# Mutating a minibinder against a FAS1-like dehydratase domain

The target was a FAS1-like dehydratase domain-containing protein from Pseudonocardiaceae. Its site centred on a strand available for backbone pairing, flanked by hydrophobic side chains and a basic patch.

Target sequence: MSYSFPLEPGKVREFAVATQVGHGRSAEVGTVIPPTFLAARVFWKPADQPAVIGDRMDRTRVLHAGEEFRFHGRVPAAGEVLTVTERLGDEWRKEGRRGGGLHFMTVVTEFRDADGVLVAEAISTAVETERAAEEGAR

Starting 65-residue minibinder: HTRTQIIYLGGEEPALKQITETPDQGKLTVTIKPVKPFEDLTPAEQQKVHDAFEKVRAGKIKPNN

Predicted complex (target, then binder):
């Protein structure tokens, strides 16, 4: 499954103001996006596309624990339209400070330009906690 | 080239770090994660980290992503 993510100048400007990044940065067509603007893809993901994690984690116990943005060759600019796809990444487990297991998964989001070239990736770390929705955290 | 910046959430703990790397020509990596390993945070601190990432997305992160 894929969707289109237009790097709209107006949305880039709005994002830059809201996140206090790139002070004085123009949002004109051709202006390189702030690297973290890839997070704004959420406004274009169709509501009917399921999350790749799906039922692998209980949504009531999942927290966002980290984010990594990787750019290959260049940072794309306002005015471009990227094609976005998602896939599962790594999976691992650790014991939490208060006991109880933590289940980690990453979701890799790939961003391709109009020529089909992979220009960027976002790697999101999700953690399912065993005890956050239950009693007994110490 | 590696640059690390510390981001305090509302001037409080837990803090996040942003690591910016330019290891090769034309490559850029920006990593944002808690200063202490996530597994070492209390549940309240873990929630603050989650809320900070939701704020950056300008939407909600669900286990959907």
């Amino acid at each position: 499954m894929s969707y289109s993510f237009p790097l709209e100048p107006g949305k880039v400007r709005e994002f830059a103001v809201a996140t206090q990044v790139g002070h004085g940065r123009s949002a004109e067509v051709g202006t390189v996006i702030p690297p973290t603007f890839l997070a704004a893809r959420v406004f274009w993901k169709p509501a009917d596309q399921p999350a790749v994690i799906g039922d692998r984690m209980d949504r009531t116990r999942v927290l966002h624990a980290g984010e990594e943005f990787r750019f290959h060759g260049r940072v794309p600019a306002a005015g471009e339209v990227l094609t976005v796809t998602e896939r599962l990444g790594d999976e691992w487990r650790k014991e939490g400070r208060r006991g109880g297991g933590l289940h980690f998964m990453t979701v890799v989001t790939e961003f391709r330009d109009a020529d089909g070239v992979l220009v960027a990736e976002a790697i999101s770390t999700a953690v399912e906690t065993e005890r956050a929705a239950e009693e007994g955290a110490r | 080239h590696t640059r690390t910046q510390i981001i305090y959430l509302g001037g409080e703990e837990p803090a996040l770090k942003q690591i910016t790397e330019t290891p090769d020509q034309g490559k850029l990596t920006v990593t944002i994660k808690p200063v202490k390993p996530f597994e070492d945070l209390t549940p309240a601190e873990q929630q603050k980290v989650h809320d900070a990432f939701e704020k950056v997305r300008a939407g909600k992160i669900k286990p959907n992503n």

All structures and effects on binding were computed, with none measured experimentally. Each variant carried the binder mutations in its heading and was built from, and compared with, the best design so far.

## E to F at position 39, F to L at position 53

Binder loop residue E39 formed a salt bridge with target K94 and a backbone hydrogen bond with R97, while helical F53 lay across target residues 64–67. Predicted affinity fell sharply. No reliable pose emerged, possibly reflecting lost charge pairing or aromatic packing.

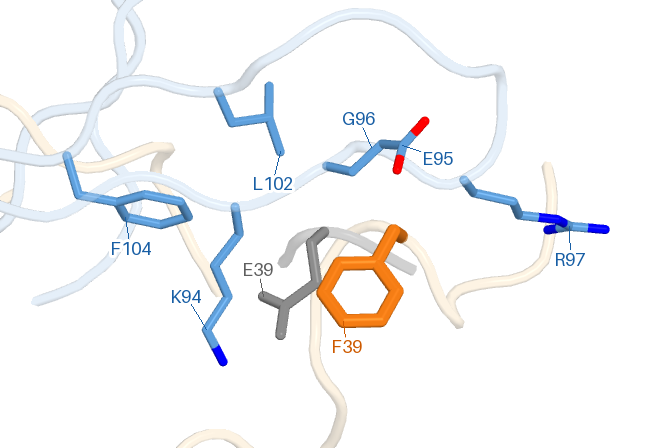
E to F at position 39, overlaid on the earlier pose near target K94 and R97, with old side chain gray, new orange and target residues blue. Dashes in these pictures mark polar contacts in a single prediction; the discussion ignores those that don't recur across predictions.

## F to L at position 38, Q to N at position 47

Binder loop residue F38 rested against target L63, A65 and V127; helical Q47 grazed L63. The variant was predicted to bind far worse. Its placement was uncertain, and leucine may have been too small for this hydrophobic patch.

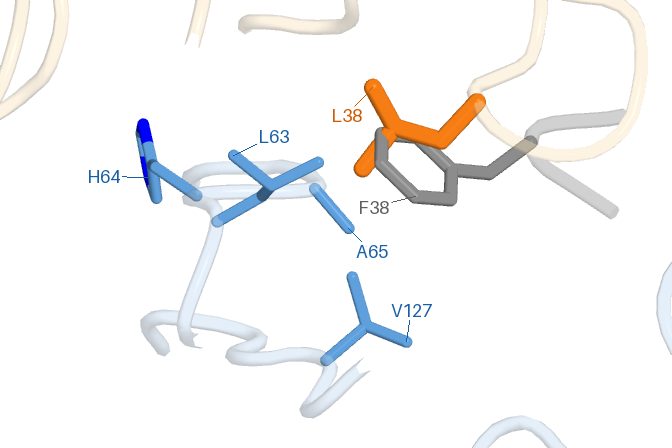
F to L at position 38, beside target L63, A65 and V127.

## G to L at position 26, N to W at position 64

In the binder's loops, G26 hydrogen-bonded to the backbone of target G73, and N64 lacked a stable partner. Computed binding went down steeply. The bond survived and W64 met target E14, so the contacts did not explain the loss.

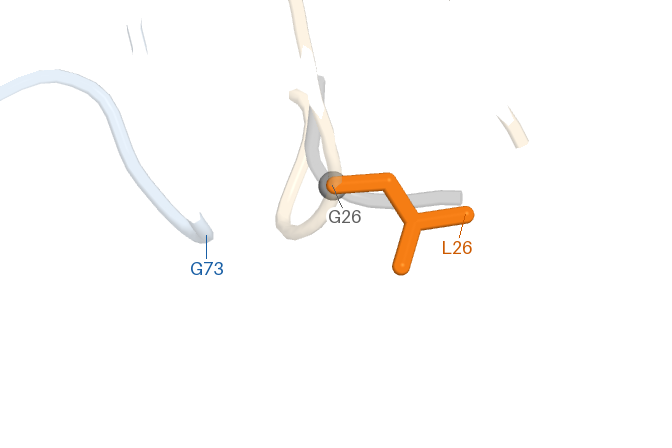
G to L at position 26, beside target G73.

## E to Y at position 39, F to N at position 53

Binder E39 paired with target K94, and F53 covered the target's central strand. These mutations were predicted to weaken binding greatly. No dependable pose remained, perhaps because tyrosine lacks the charge and asparagine the broad nonpolar surface.

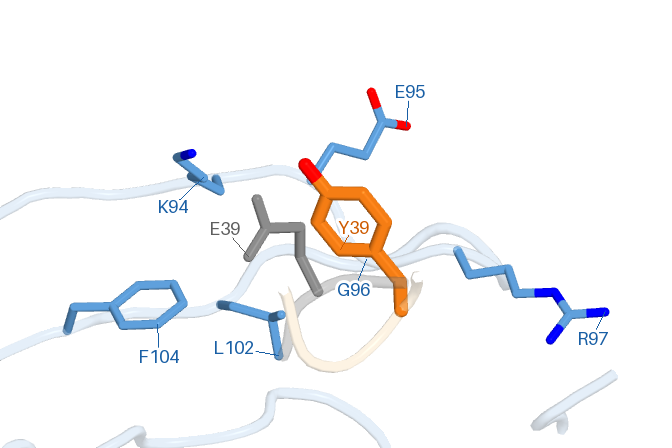
E to Y at position 39, overlaid on the earlier pose near target K94 and R97.

## Q to R at position 5, K to R at position 36

Neither Q5, in the binder's first strand, nor loop residue K36 touched the target consistently. Predicted affinity rose, and both mutations were carried forward. R5 made no lasting contact, and R36 sat near the like-charged target R97. The benefit may have been indirect, as binder K27 now met target F71 and H72, and binder V30 packed against F69.

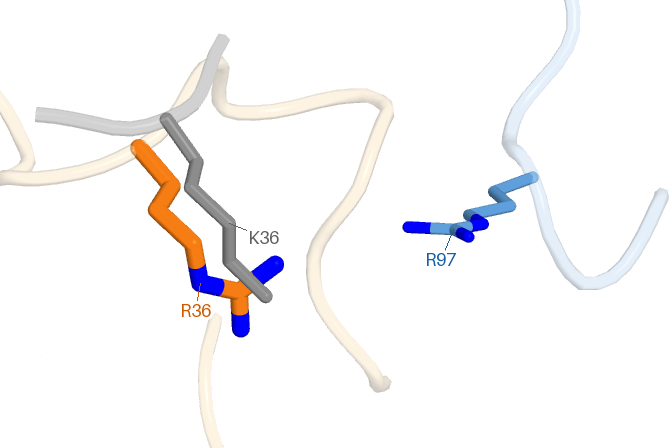
K to R at position 36, near target R97.

## Q to M at position 18, T to V at position 31

On the binder's strands, Q18 brushed target T36, and T31 brushed target E67 and E68. Computed binding went down. V31 settled against E68, but binder K27 lost its packing and binder P63 left target Q20, which may have outweighed that gain.

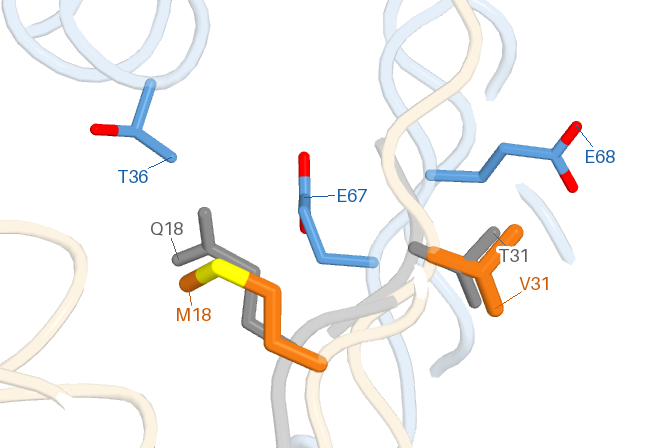
T to V at position 31 and Q to M at position 18, with target T36, E67 and E68.

## P to F at position 34, E to F at position 39

Binder strand residue P34 scarcely reached target A65, while E39 held target K94. The variant was predicted to bind much worse. It could not be placed confidently, plausibly because the salt bridge was gone.

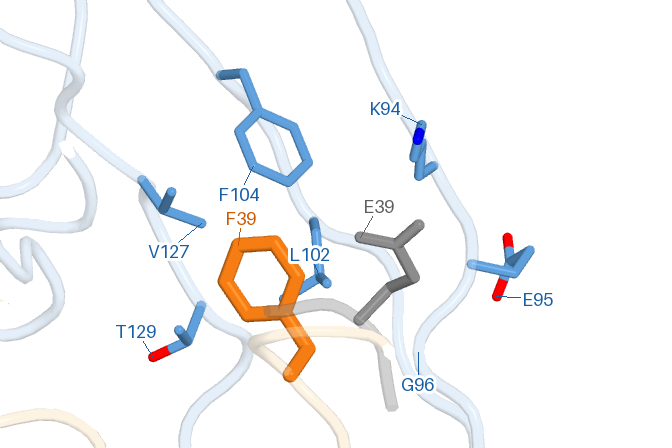
E to F at position 39, overlaid on the earlier pose near target K94 and F104.

## E to R at position 39, Q to I at position 46

Binder E39 complemented target K94, and helical Q46 skimmed target L63, L102 and T129. Predicted affinity fell heavily. In a shifted pose, I46 contacted T129, while R39 lay near target K94 and R97, suggesting charge repulsion.

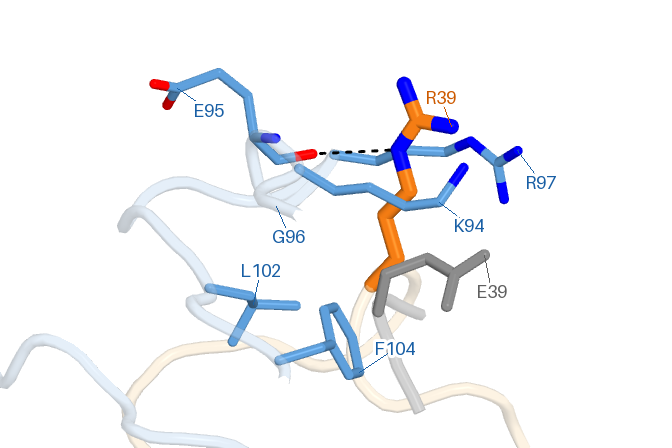
E to R at position 39, beside target K94 and R97.

## V to D at position 49, R to I at position 57

On the binder's helix, V49 grazed target H64 and A65, and R57 lay near target R41. Computed binding went far down. I57 reached target A39, but the pose moved and binder F53 lost target A65 and G66. Aspartate may have been poorly tolerated beside that packing.

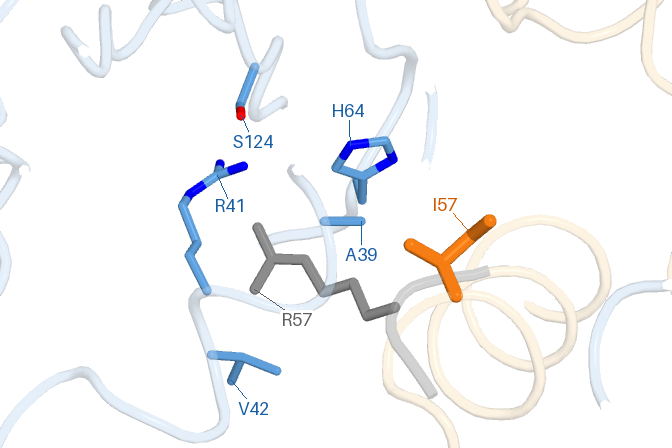
R to I at position 57, near target A39 and R41.

## I to T at position 6, A to D at position 52

Binder strand residue I6 and helical A52 had no persistent target contacts. The pair was predicted to strengthen binding and was kept. Neither new side chain engaged the target either. Binder P63 gained target T19 while K27 lost target F71, leaving the cause unclear.

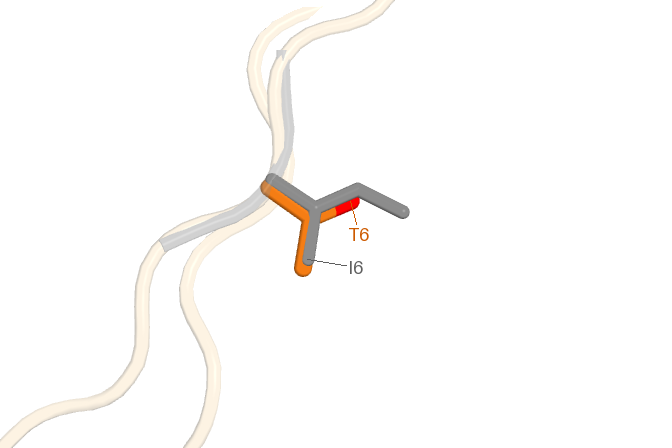
I to T at position 6, with no target residue close enough to draw.

## T to D at position 42, R to Y at position 57

Binder loop residue T42 lightly touched target R98; R57 now leaned on target V42 and hydrogen-bonded to H64. Predicted affinity fell. D42 formed a salt bridge with R98, and Y57 covered target A39, V42 and H64, but these perhaps failed to repay the lost hydrogen bond.

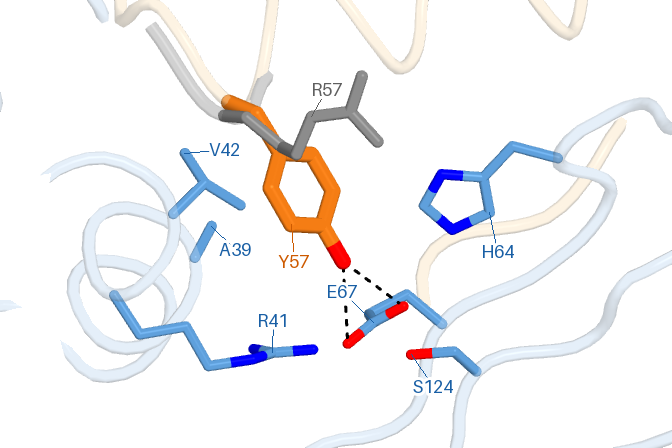
R to Y at position 57, beside target A39, V42 and H64.

## V to Y at position 30, K to I at position 33

On the binder's pairing strand, V30 contacted target P35 and bonded to the F69 backbone, while K33 grazed target A65. The variant was predicted to bind worse. Y30 added packing against target F69 and F71, and I33 still grazed A65, so the contacts offered no clear reason.

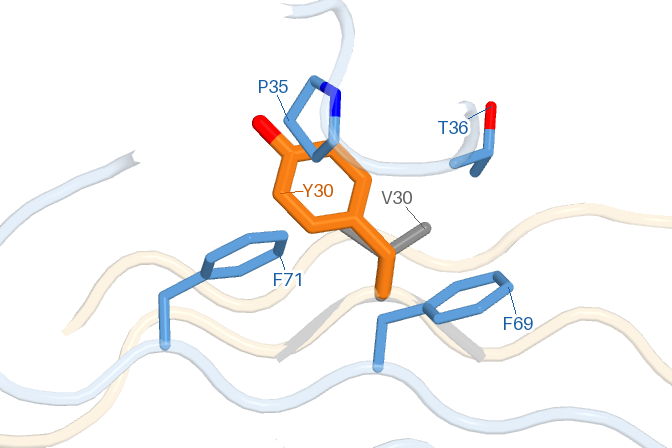
V to Y at position 30, among target P35, F69 and F71.

## I to T at position 32, E to G at position 39

Binder strand residue I32 shared a backbone hydrogen bond with target E67, and E39 paired with target K94. Computed binding went down sharply. No convincing pose was found; glycine removed the charge and may have loosened the loop.

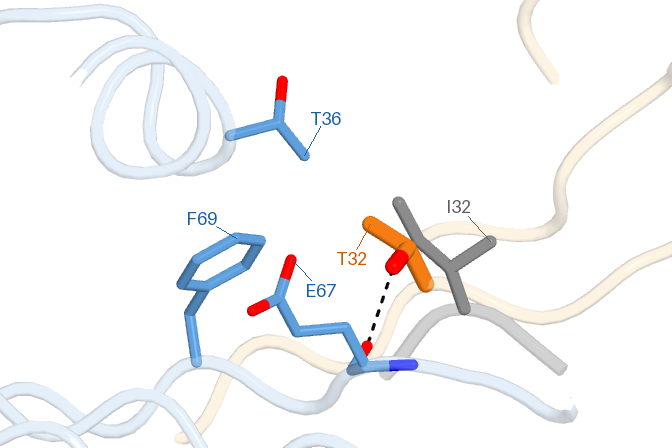
I to T at position 32, near target T36, E67 and F69.

## L to Q at position 28, F to W at position 38

Binder strand residue L28 met target F71 through side chain and backbone, while F38 covered target L63, A65 and V127. Predicted affinity was essentially unchanged, and neither mutation was kept. Q28 retained only the backbone bond, whereas W38 also reached target F104, so loss and gain may have cancelled.

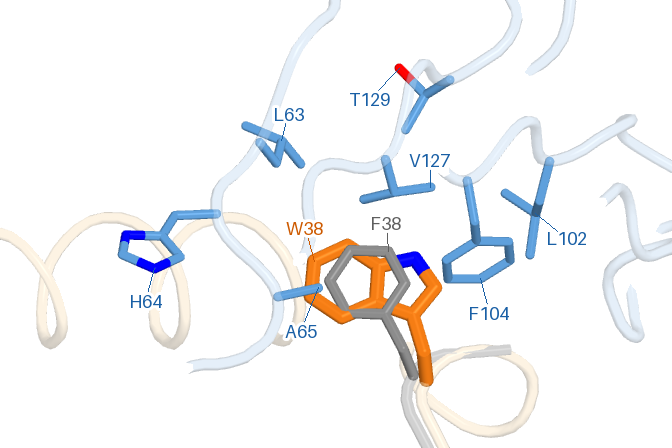
F to W at position 38, among target L63, A65, F104 and V127.

## V to Q at position 49, F to V at position 53

Binder V49 skimmed target H64 and A65, and F53 spanned target residues 64–67. The mutations were predicted to weaken binding severely. The binder shifted and both new residues merely brushed target L63, suggesting that valine could not replace the flat ring.

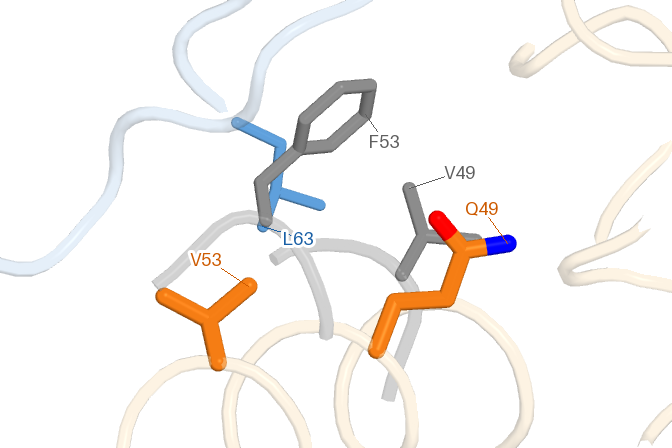
F to V at position 53 and V to Q at position 49 near target L63, with the old binder overlaid on the new pose.

## V to A at position 56, G to E at position 59

The binder's helical V56 grazed target F15 and A39, and loop residue G59 grazed target F15, A18 and T19. A large fall in predicted affinity followed. The pose changed, neither new residue held a contact, and binder P63 left target T19 and Q20. This loop may have needed glycine's flexibility.

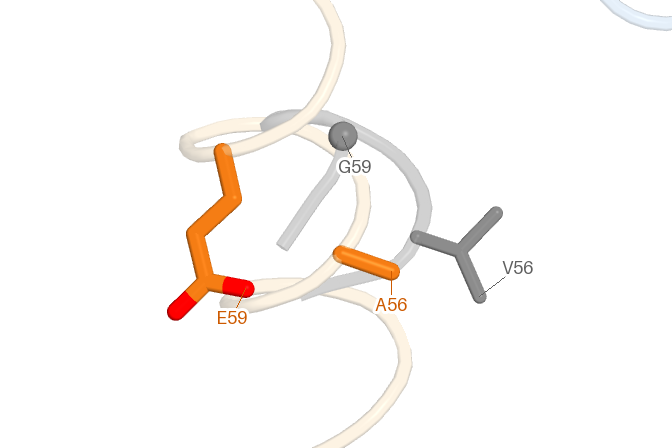
G to E at position 59 and V to A at position 56, with the old binder overlaid on the new pose.

## I to A at position 61, P to R at position 63

In the binder's tail, I61 brushed target A18 and T19, and P63 rested on target T19 and Q20. Computed binding went down. A61 lost contact and R63 hardly reached Q20, probably leaving the tail less well seated.

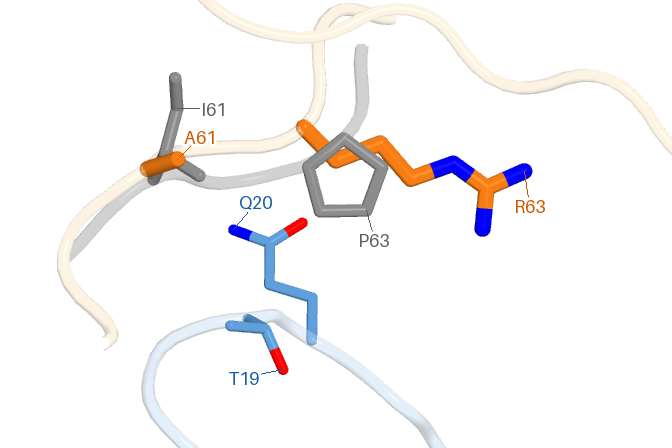
P to R at position 63 and I to A at position 61, near target T19 and Q20.

## Q to E at position 46, G to F at position 59

Binder Q46 lightly touched target L63, L102 and T129, as G59 did target F15, A18 and T19. The variant was predicted to bind worse. E46 formed a salt bridge with target R131, and F59 met target K11, E14, F15, A40 and F43. Binder F38, R57 and P63 each lost packing, however, suggesting that the new contacts displaced more useful ones.

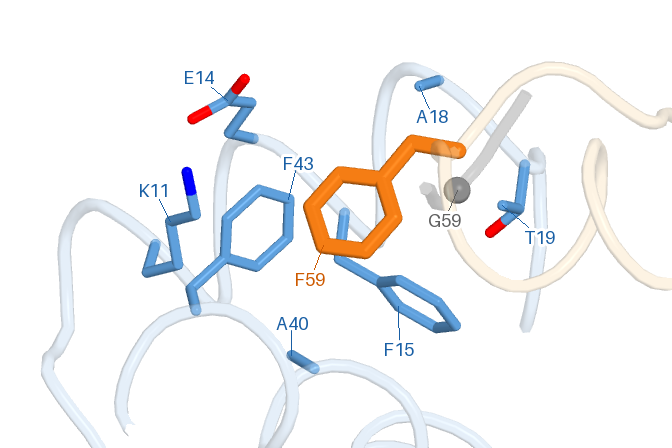
G to F at position 59, among target K11, E14, F15, A40 and F43.

## The best design and what the predictions favored

The best design overall combined Q to R at position 5, I to T at position 6, K to R at position 36 and A to D at position 52. It was predicted to bind far better than the start, although none of these residues packed against or bonded to the target, and none was tested alone.

Final sequence: HTRTRTIYLGGEEPALKQITETPDQGKLTVTIKPVRPFEDLTPAEQQKVHDDFEKVRAGKIKPNN

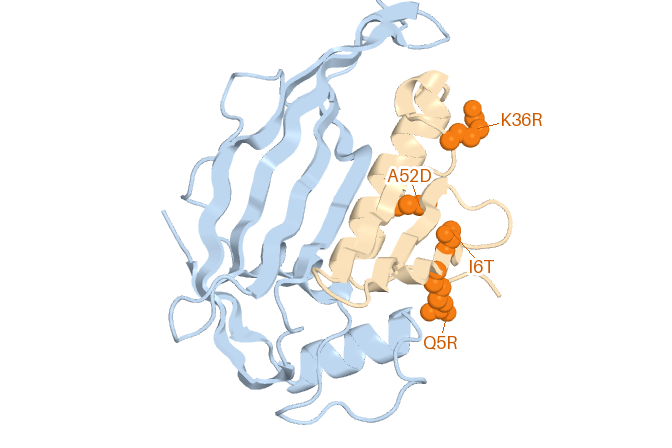
The final complex, with target pale blue, binder pale orange and mutated side chains as orange spheres.

The predictions favored preserving the original interface, in which binder L28, V30 and I32 paired with the backbone of target F71, F69 and E67. Beside this strand, they favored an aromatic residue at binder position 38 over target L63, A65 and V127, glutamate at 39 facing target K94, and phenylalanine at 53 across target residues 64–67. In support, binder D40 paired with target R97, H50 and R57 hydrogen-bonded to target H64, and P63 rested on target T19 and Q20.

Because mutations came in pairs, these preferences remained inferences. The predictions disfavored removing or reversing the charge at binder position 39, shrinking the side chains at 38 or 53, and replacing R57, G59 or P63. Extra contacts from bulkier residues did not by themselves raise predicted affinity.